# Reshaping a minibinder against RuvC

The surface this binder covered was an exposed β-strand, with a largely acidic helix beside it and loops carrying basic residues and prolines nearby. It belongs to RuvC from Chlorobium phaeovibrioides, an enzyme that cuts DNA at Holliday junctions. All structures and changes in binding described here were computed, not measured.

Target sequence: MVVLGIDPGSLATGYGVVSGDGRESFRALSCGLIRLHPRKSHAVRVGEIYRELSELIGELKPDRVAIETAFVGKNVQSALKLGQVRGAIMALSFNSGVPIFEYAPREVKSAVTGRGGAAKEQVAFMVASMLSLSSVPKPFDVTDALGVALCDLLRCGGGQKERQTDMKGSGGGLCGWGDFVRASPDRVL

Starting binder sequence: MKKDDSVKIEIEYKDNRISLKIYDDGDVLLHMYEGDATEENIERQAKKALRIYKKYLKEKKKKK

Co-folded model of the target and the binder:
């Protein structure tokens, strides 16, 4: 199963494409940073993100898109710009026929490090280790994107059977677009 | 003058696999790809690397 993880940002968007063939074997197929020039208009930057991710989806054909929940910062304008980037990614996922799933930062940290509120440095180190990377990639946007992809793979359950945590609760454990929309319309972005 | 002029591109071909990594002058990972070393994949990744390099060349020209 192949997951495209995205850490959206108005000036820099991280991406990570991870394959998992089971509970213990993960590989990074691609990752990097879509850097957006501050002198370009926001509309152009959103369009560039859309285009770069569309190309990536066409090349690597992920089964799923995973995106981290945005935390609303102090600046309303920054929040609006981030929302527009996230909206473009949701539209791209829909147009590509690839289901999109959202994870909170705590969910990602818990999935990658095992538990607790790990520091970003610890999360980045674990991501690099799980993917057998030769070094920890910079910046955190890249490891965050890889981390949310890993979170999705681990939660979608690479061979884990019937864990009680992924069912009836709150719409977790759904792996299809139709199932997700029907069960948790508010979680669909 | 040193760091502003460089994009580091690492390419390795072995065992019918290609690995590509592209960094900026601050060691930011701009792009990484690993996959089968088919002619199609090699050509696609070469074009992407060239596109990233041209983008940085344009940025250099704007600075000067």
């Amino acid at each position: 199963m192949v997951v495209l993880g995205i850490d959206p940002g108005s000036l820099a968007t991280g991406y990570g494409v991870v394959s998992g063939d089971g509970r213990e074997s993960f590989r990074a197929l691609s990752c990097g940073l879509i850097r957006l020039h501050p002198r370009k208009s926001h509309a152009v930057r959103v369009g560039e993100i859309y285009r770069e991710l569309s190309e990536l989806i066409g090349e690597l054909k992920p089964d799923r898109v995973a995106i981290e929940t945005a935390f609303v910062g102090k600046n309303v304008q920054s929040a609006l710009k981030l929302g527009q980037v996230r909206g473009a990614i949701m539209a791209l996922s829909f147009n590509s026929g690839v289901p999109i799933f959202e994870y909170a930062p705590r969910e990602v940290k818990s999935a990658v490090t095992g538990r607790g509120g790990a520091a970003k440095e610890q999360v980045a180190f674990m991501v690099a280790s799980m993917l057998s990377l030769s070094s920890v990639p910079k910046p955190f946007d890249v490891t965050d994107a890889l981390g949310v992809a890993l979170c999705d793979l681990l939660r979608c359950g690479g061979g884990q059977k019937e864990r009680q945590t992924d069912m009836k609760g709150s719409g977790g454990g759904l792996c299809g677009w139709g199932d997700f929309v029907r069960a948790s319309p508010d979680r669909v972005l | 003058m040193k760091k502003d002029d460089s994009v580091k591109i690492e390419i390795e071909y072995k065992d019918n696999r290609i690995s590509l990594k592209i960094y900026d002058d601050g060691d930011v990972l701009l792009h990484m790809y690993e996959g089968d070393a088919t002619e199609e994949n090699i050509e696609r990744q070469a074009k992407k690397a060239l596109r990233i390099y041209k983008k940085y060349l344009k940025e250099k020209k704007k600075k000067k």

The 64-residue binder laid its third strand along target L29 to L33, pairing backbone to backbone. Its helix ran past target E52, E55 and E59 toward target H37. Each variant was built on the best binder so far, called the working design, and compared with it.

1. V28N replaced a loop valine resting on target L33, and K63D changed a helix lysine with no lasting target contact. Introducing the pair slightly raised predicted affinity, and both were kept. Binder N28 now lay against target P139, while binder L29 lost a backbone hydrogen bond to target L33. Either substitution could have supplied the gain.

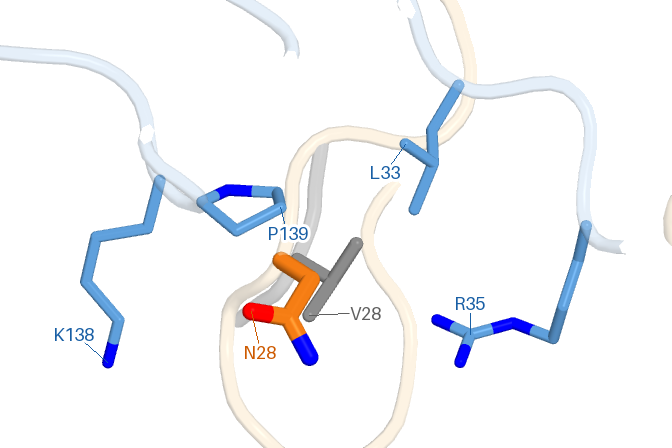
V28N near target L33, R35, K138 and P139, with the old side chain gray, the new one orange and target residues blue. Dashes in these pictures mark polar contacts in a single prediction; the description keeps to bonds found in a majority of the models.

2. L57I and K62L changed two helix positions that had no steady hold on the target. Predicted engagement was comparable to the working design's, so neither was kept. Binder L62 settled against target H37 and made a backbone hydrogen bond with target R39, but these added contacts brought no net gain.

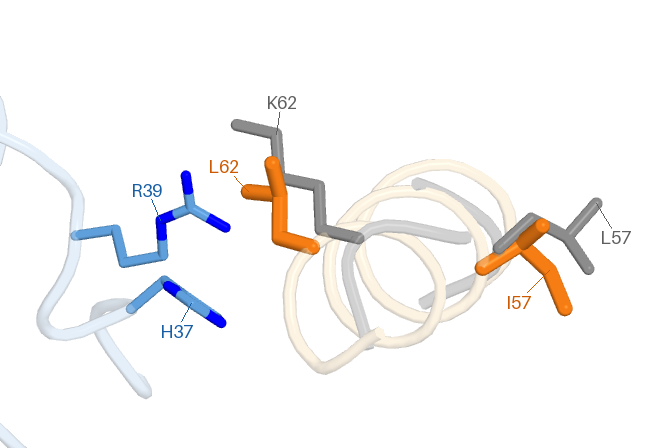
K62L and L57I, with target H37 and R39.

3. L30K altered a strand residue whose backbone paired with target L33, and E59H altered a helix residue resting on target H37. For predicted binding, the pair was severely detrimental. The binder adopted a different pose, with K30 bonded to the backbone of target A28 and H59 disengaged. A new charge in the pairing strand may have upset its alignment.

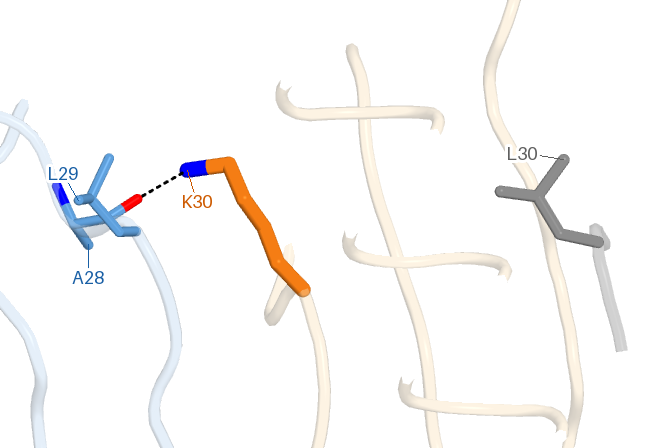
L30K near target A28 and L29, with the old binder overlaid on the new pose.

4. R44H and R51N replaced two helix arginines. The first lay against target E59; the second formed salt bridges with target E52 and E55, close to the target's own R51. Binding was predicted to weaken. Binder H44 hydrogen-bonded to target E59, but N51 made no stable contact, so reduced attraction to the acidic helix may have contributed.

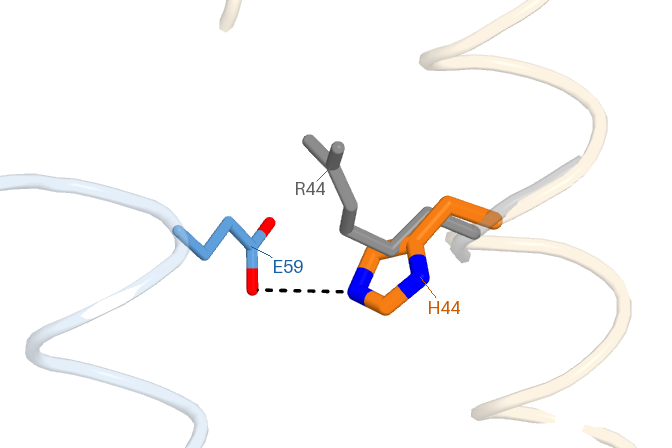
R44H beside target E59.

5. K58E, E59D and K62L changed the end of the helix, where only binder E59 of the three had a steady partner, target H37. Introducing them raised predicted affinity, and all were carried forward. Binder D59 added a backbone hydrogen bond with target H37 and a salt bridge to target K40, while L62 nestled against both. K62L had brought no gain in variant 2, suggesting that the acidic substitutions mattered, alone or with it.

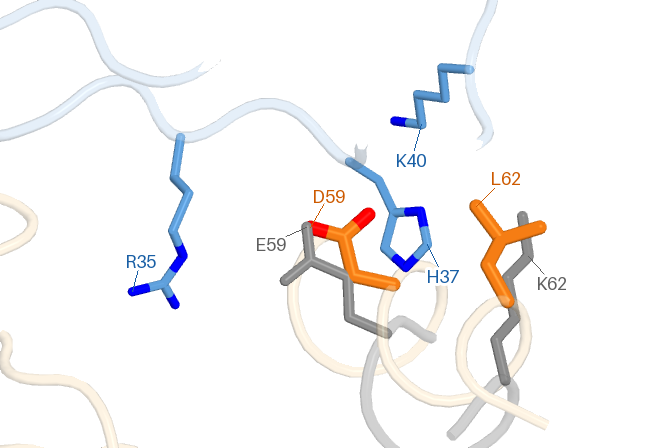
E59D and K62L, with target R35, H37 and K40.

6. D4I, S19T and A46L affected a loop, the second strand and the helix, all at sites without steady target contacts. Modelled engagement stayed about level, and the working design stood. The new residues found no partners either, although salt bridges rearranged along the helix.

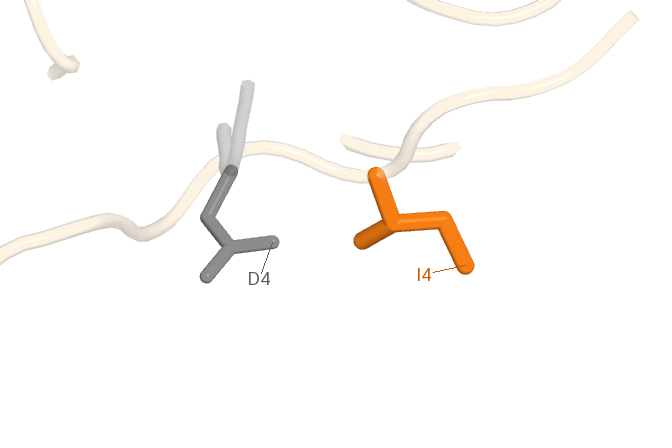
D4I, with the old binder overlaid on the new pose and no target residue near enough to draw.

7. H31T and Y33I changed strand residues that respectively hydrogen-bonded to target Y15 and grazed target L29, S30 and L60; L62Q replaced the leucine on target H37 and K40. The combination was highly detrimental to predicted binding. Binder T31 retained its bond, Q62 contacted target H37 and R39 but not K40, and binder L29 left target P137. Poorer packing at several sites was a plausible cause.

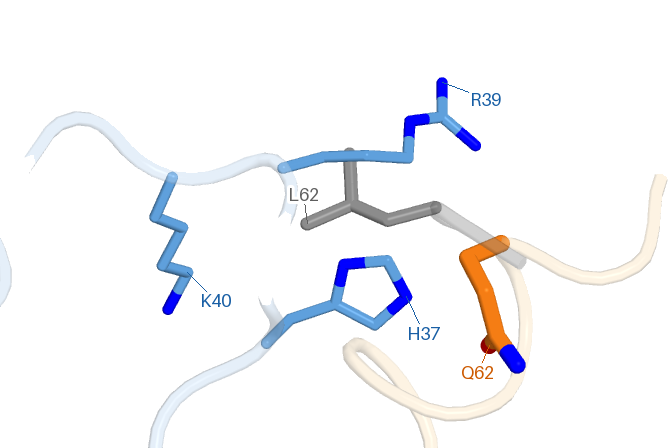
L62Q, with target H37, R39 and K40.

8. G26E replaced a loop glycine with a backbone hydrogen bond to target K138, and K48Y replaced a helix lysine bridging target E52 and E55. The prediction was weaker binding. Binder E26 preserved the backbone bond, whereas Y48 offered only a hydrogen bond to target E52. Neutral tyrosine probably suited this acidic patch less well.

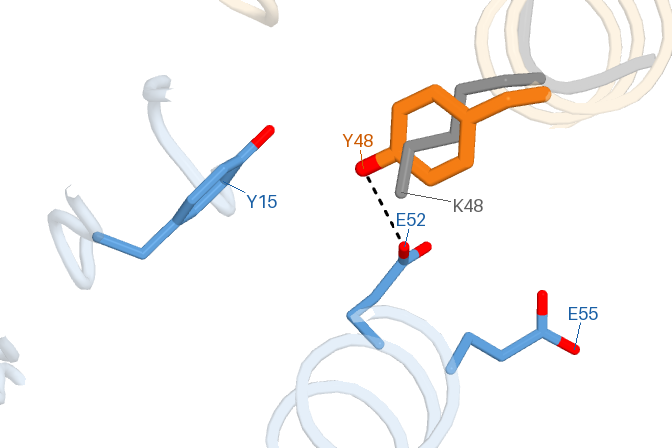
K48Y, with target Y15, E52 and E55.

9. E34L changed a strand residue paired with target L29, and R51N again removed the arginine bridging target E52 and E55. Introducing them left predicted affinity about the same, and neither was kept. The backbone pairing survived and binder N51 was disengaged. Either that arginine mattered less than variant 4 suggested, or E34L offset its loss.

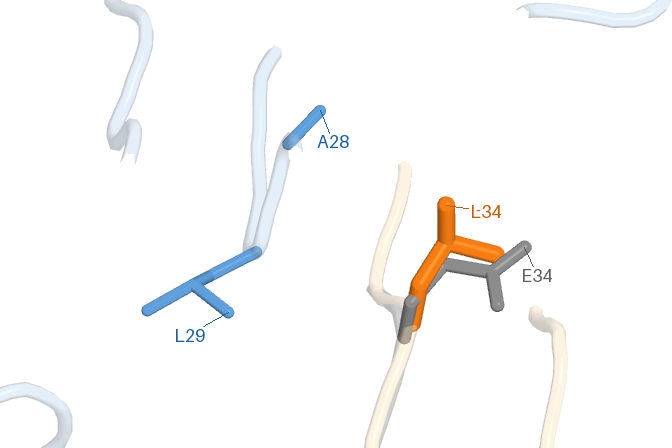
E34L, with target A28 and L29.

10. Y56W changed a helix residue without a steady partner, and D59T removed the aspartate engaging target H37 and K40. Predicted engagement fell. Binder W56 gained no contact, T59 still rested on target H37, and target K40 lost both the salt bridge and its packing with binder L62. The missing negative charge was a likely contributor.

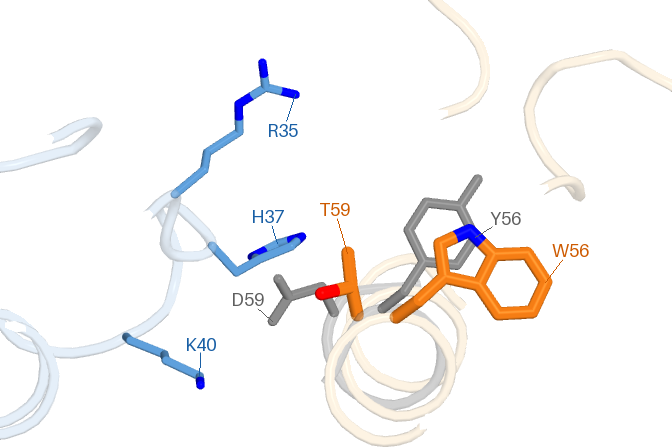
D59T and Y56W, with target R35, H37 and K40.

11. N28G removed the loop side chain lying on target P139, and D63K replaced an aspartate hydrogen-bonded to target H37. For modelled binding, this was detrimental. Binder G28 only brushed target K138 and P139, and K63 scarcely reached target R39. Lost packing or a floppier loop could have been responsible, as could the charge reversal.

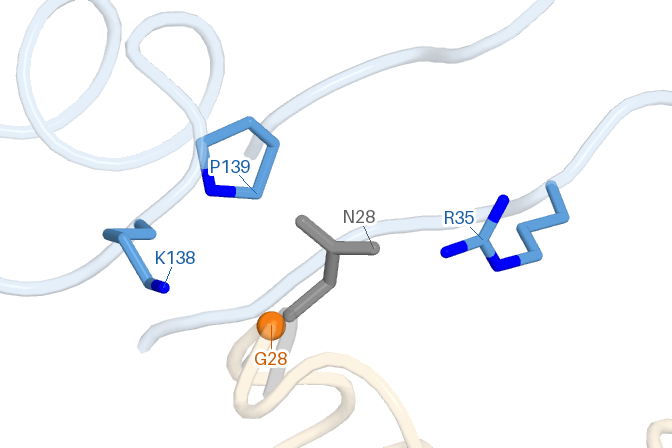
N28G, with target R35, K138 and P139.

12. K55E reversed the charge of a helix residue that bridged to target E48 and bonded to the backbone of target R35; L62Q again replaced the leucine on target H37 and K40. Predicted binding weakened sharply. The binder shifted, with E55 against target R35, Q62 hardly engaged and binder D24 no longer bridging to R35. Repulsion from the acidic helix may have compounded the loss of leucine packing.

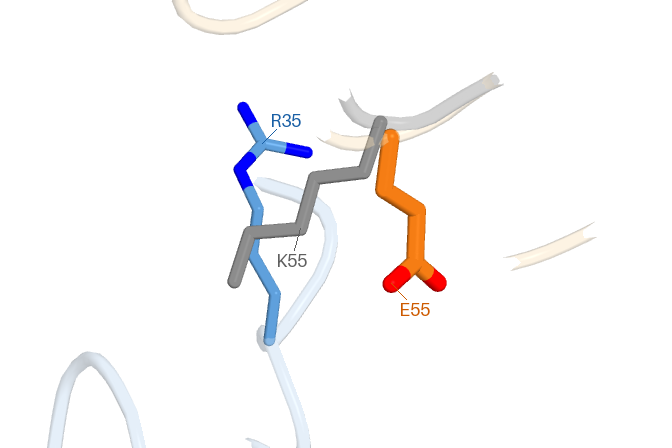
K55E near target R35, with the old binder overlaid on the new pose.

13. Y13I and S19T changed residues in the first and second strands, neither in steady contact with the target. Introducing them slightly raised predicted affinity, and both joined the working design. The contacts were unchanged and did not explain the gain.

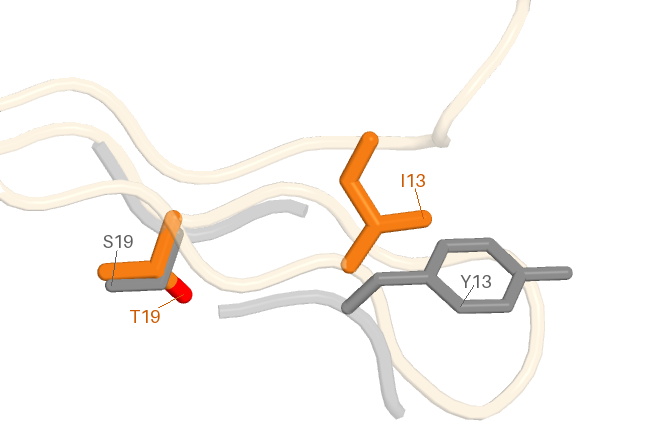
Y13I and S19T, with no target residue near enough to draw.

14. K8E and N16G changed strand and loop sites outside the interface, while Y33F trimmed the tyrosine grazing target L29, S30 and L60. Predicted engagement was comparable, and the variant was set aside. Binder F33 made the same light contacts, suggesting the hydroxyl was dispensable.

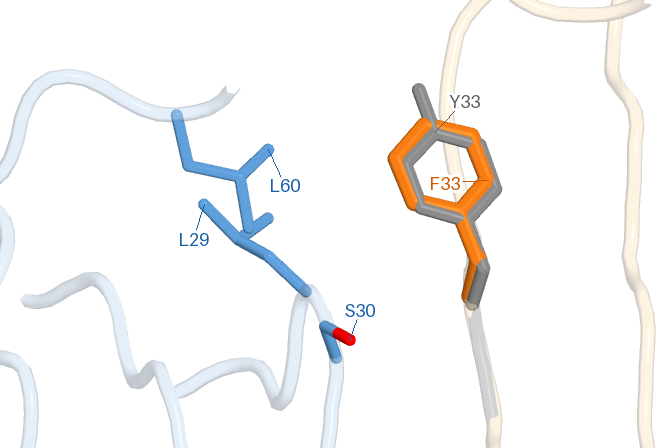
Y33F, with target L29, S30 and L60.

15. V7F and A46L enlarged loop and helix residues lacking target partners, and E34V changed the strand residue paired with target L29. The set was beneficial for predicted binding and was kept. Binder V34 retained the pairing, while F7 and L46 made no steady contact. Valine's preference for strands or better internal packing might explain what the contacts did not.

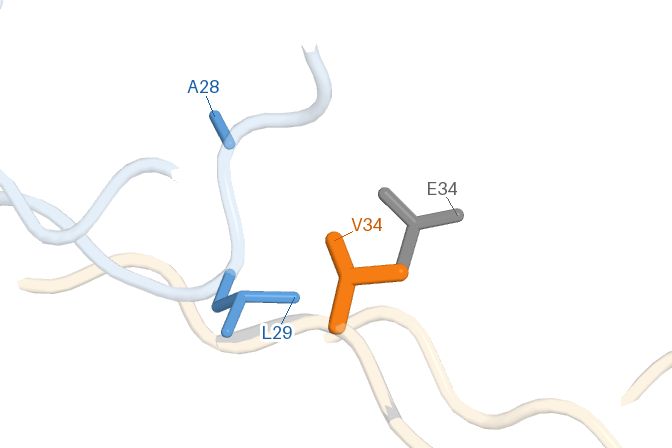
E34V, with target A28 and L29.

16. L29S replaced the loop leucine on target P137, and Y33I replaced the ring skimming target L29, S30, E59 and L60. Binding was computed to weaken. Binder S29 gained a backbone bond to target L33 but lost the proline contact, and I33 pressed against target S30, E59 and L60. These additions apparently could not repay the loss of the leucine, the ring or both.

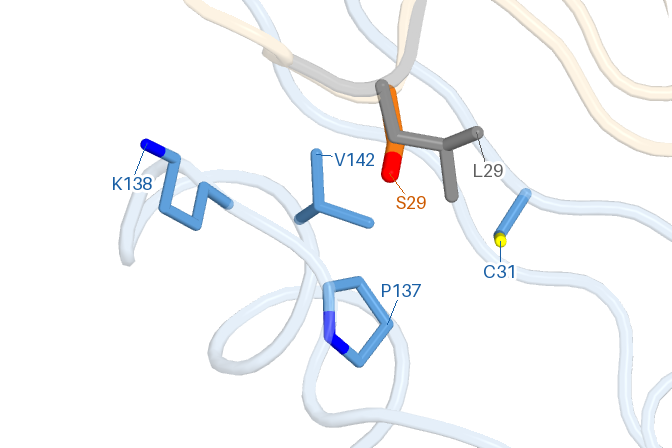
L29S, with target C31, P137, K138 and V142.

17. N28S, H31Y and K55I changed residues that respectively rested on target P139, hydrogen-bonded to target Y15 and lightly touched target E48. Introducing them lowered predicted affinity. Binder S28 switched to a hydrogen bond with target R35, while Y31 and I55 made only glancing contacts. Giving up the proline packing and the bond to Y15 may have been costly.

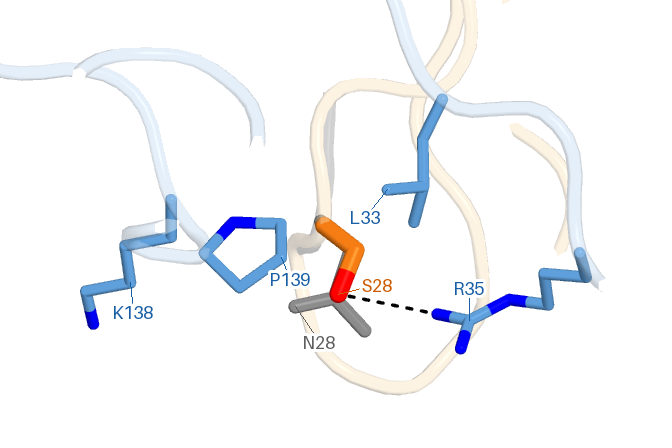
N28S, with target L33, R35, K138 and P139.

18. L30W enlarged the strand residue paired with target L33, and E58D shortened a helix glutamate that by now bridged to target K40. Modelled engagement was reduced. Binder W30 leaned on target R35, which lost its salt bridge to binder D24, and D58 no longer held target K40. Crowding by the ring and aspartate's shorter reach were both plausible causes.

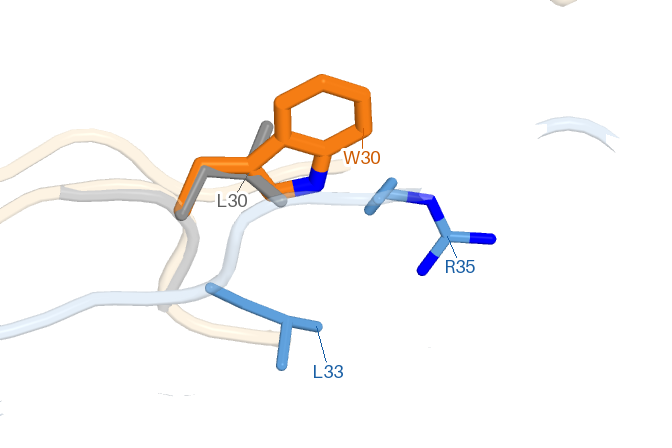
L30W, with target L33 and R35.

19. D59E, L62E and D63K changed three helix residues touching target H37, with the leucine also contacting target R39 and K40. For predicted binding the set was neutral, so it was not kept. Binder E59 bridged to target R35, E62 hydrogen-bonded to target H37, and K63 had no stable partner. The new polar contacts may have balanced those lost.

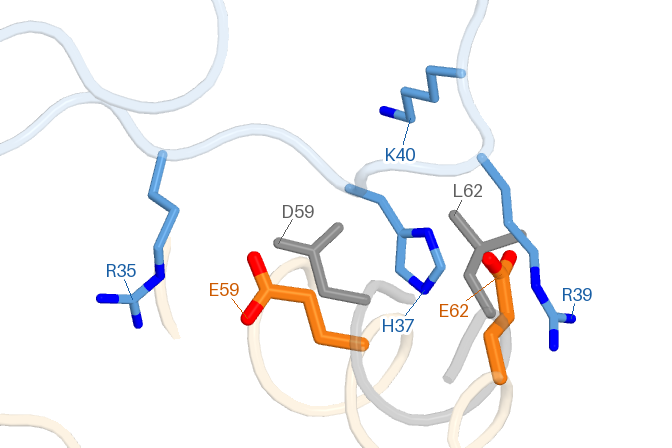
L62E and D59E, with target R35, H37, R39 and K40.

The best design overall was variant 15, carrying V7F, Y13I, S19T, V28N, E34V, A46L, K58E, E59D, K62L and K63D. Its predicted binding was far better than the starting binder's, and its interface was modelled with confidence.

Final binder sequence: MKKDDSFKIEIEIKDNRITLKIYDDGDNLLHMYVGDATEENIERQLKKALRIYKKYLEDKKLDK

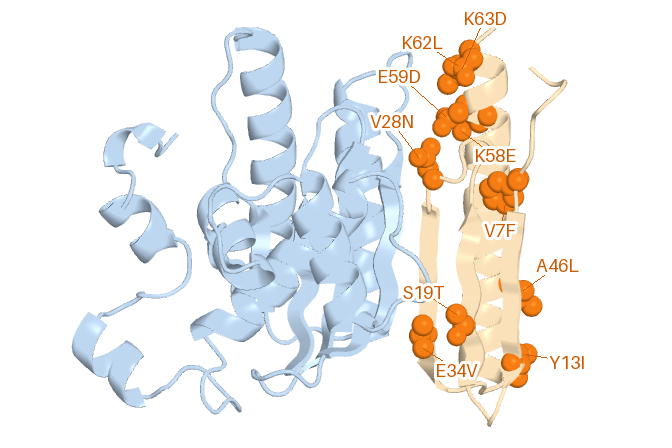
The final complex, with the target pale blue, the binder pale orange and side chains that differ from the start as orange spheres.

The predictions favored a binder anchored by strand pairing, with the backbones of positions 30, 32 and 34 bonded to target L33, C31 and L29. Leucine suited binder position 30, where variants containing lysine or tryptophan fared worse, while position 34 accepted hydrophobic residues. The favored strand also kept H31 facing target Y15, M32 against target A28 and C31, and an aromatic ring at 33. In the preceding binder loop, N28 and L29 covered target P139 and P137, and D24 paired with target R35.

Along the binder helix, the predictions favored matching the target's charges: basic residues opposite its acidic helix, notably K48, then acidic residues at 58 and 59 near target H37 and K40. Leucine at binder position 62 packed on that loop, though glutamate was tolerated alongside other changes. They disfavored variants that shrank binder residue 28 or 29, removed the lysine at 48 or 55, neutralized 59, or placed isoleucine at 33 or glutamine at 62. Because substitutions always came in groups, each of these single-position preferences remains an inference.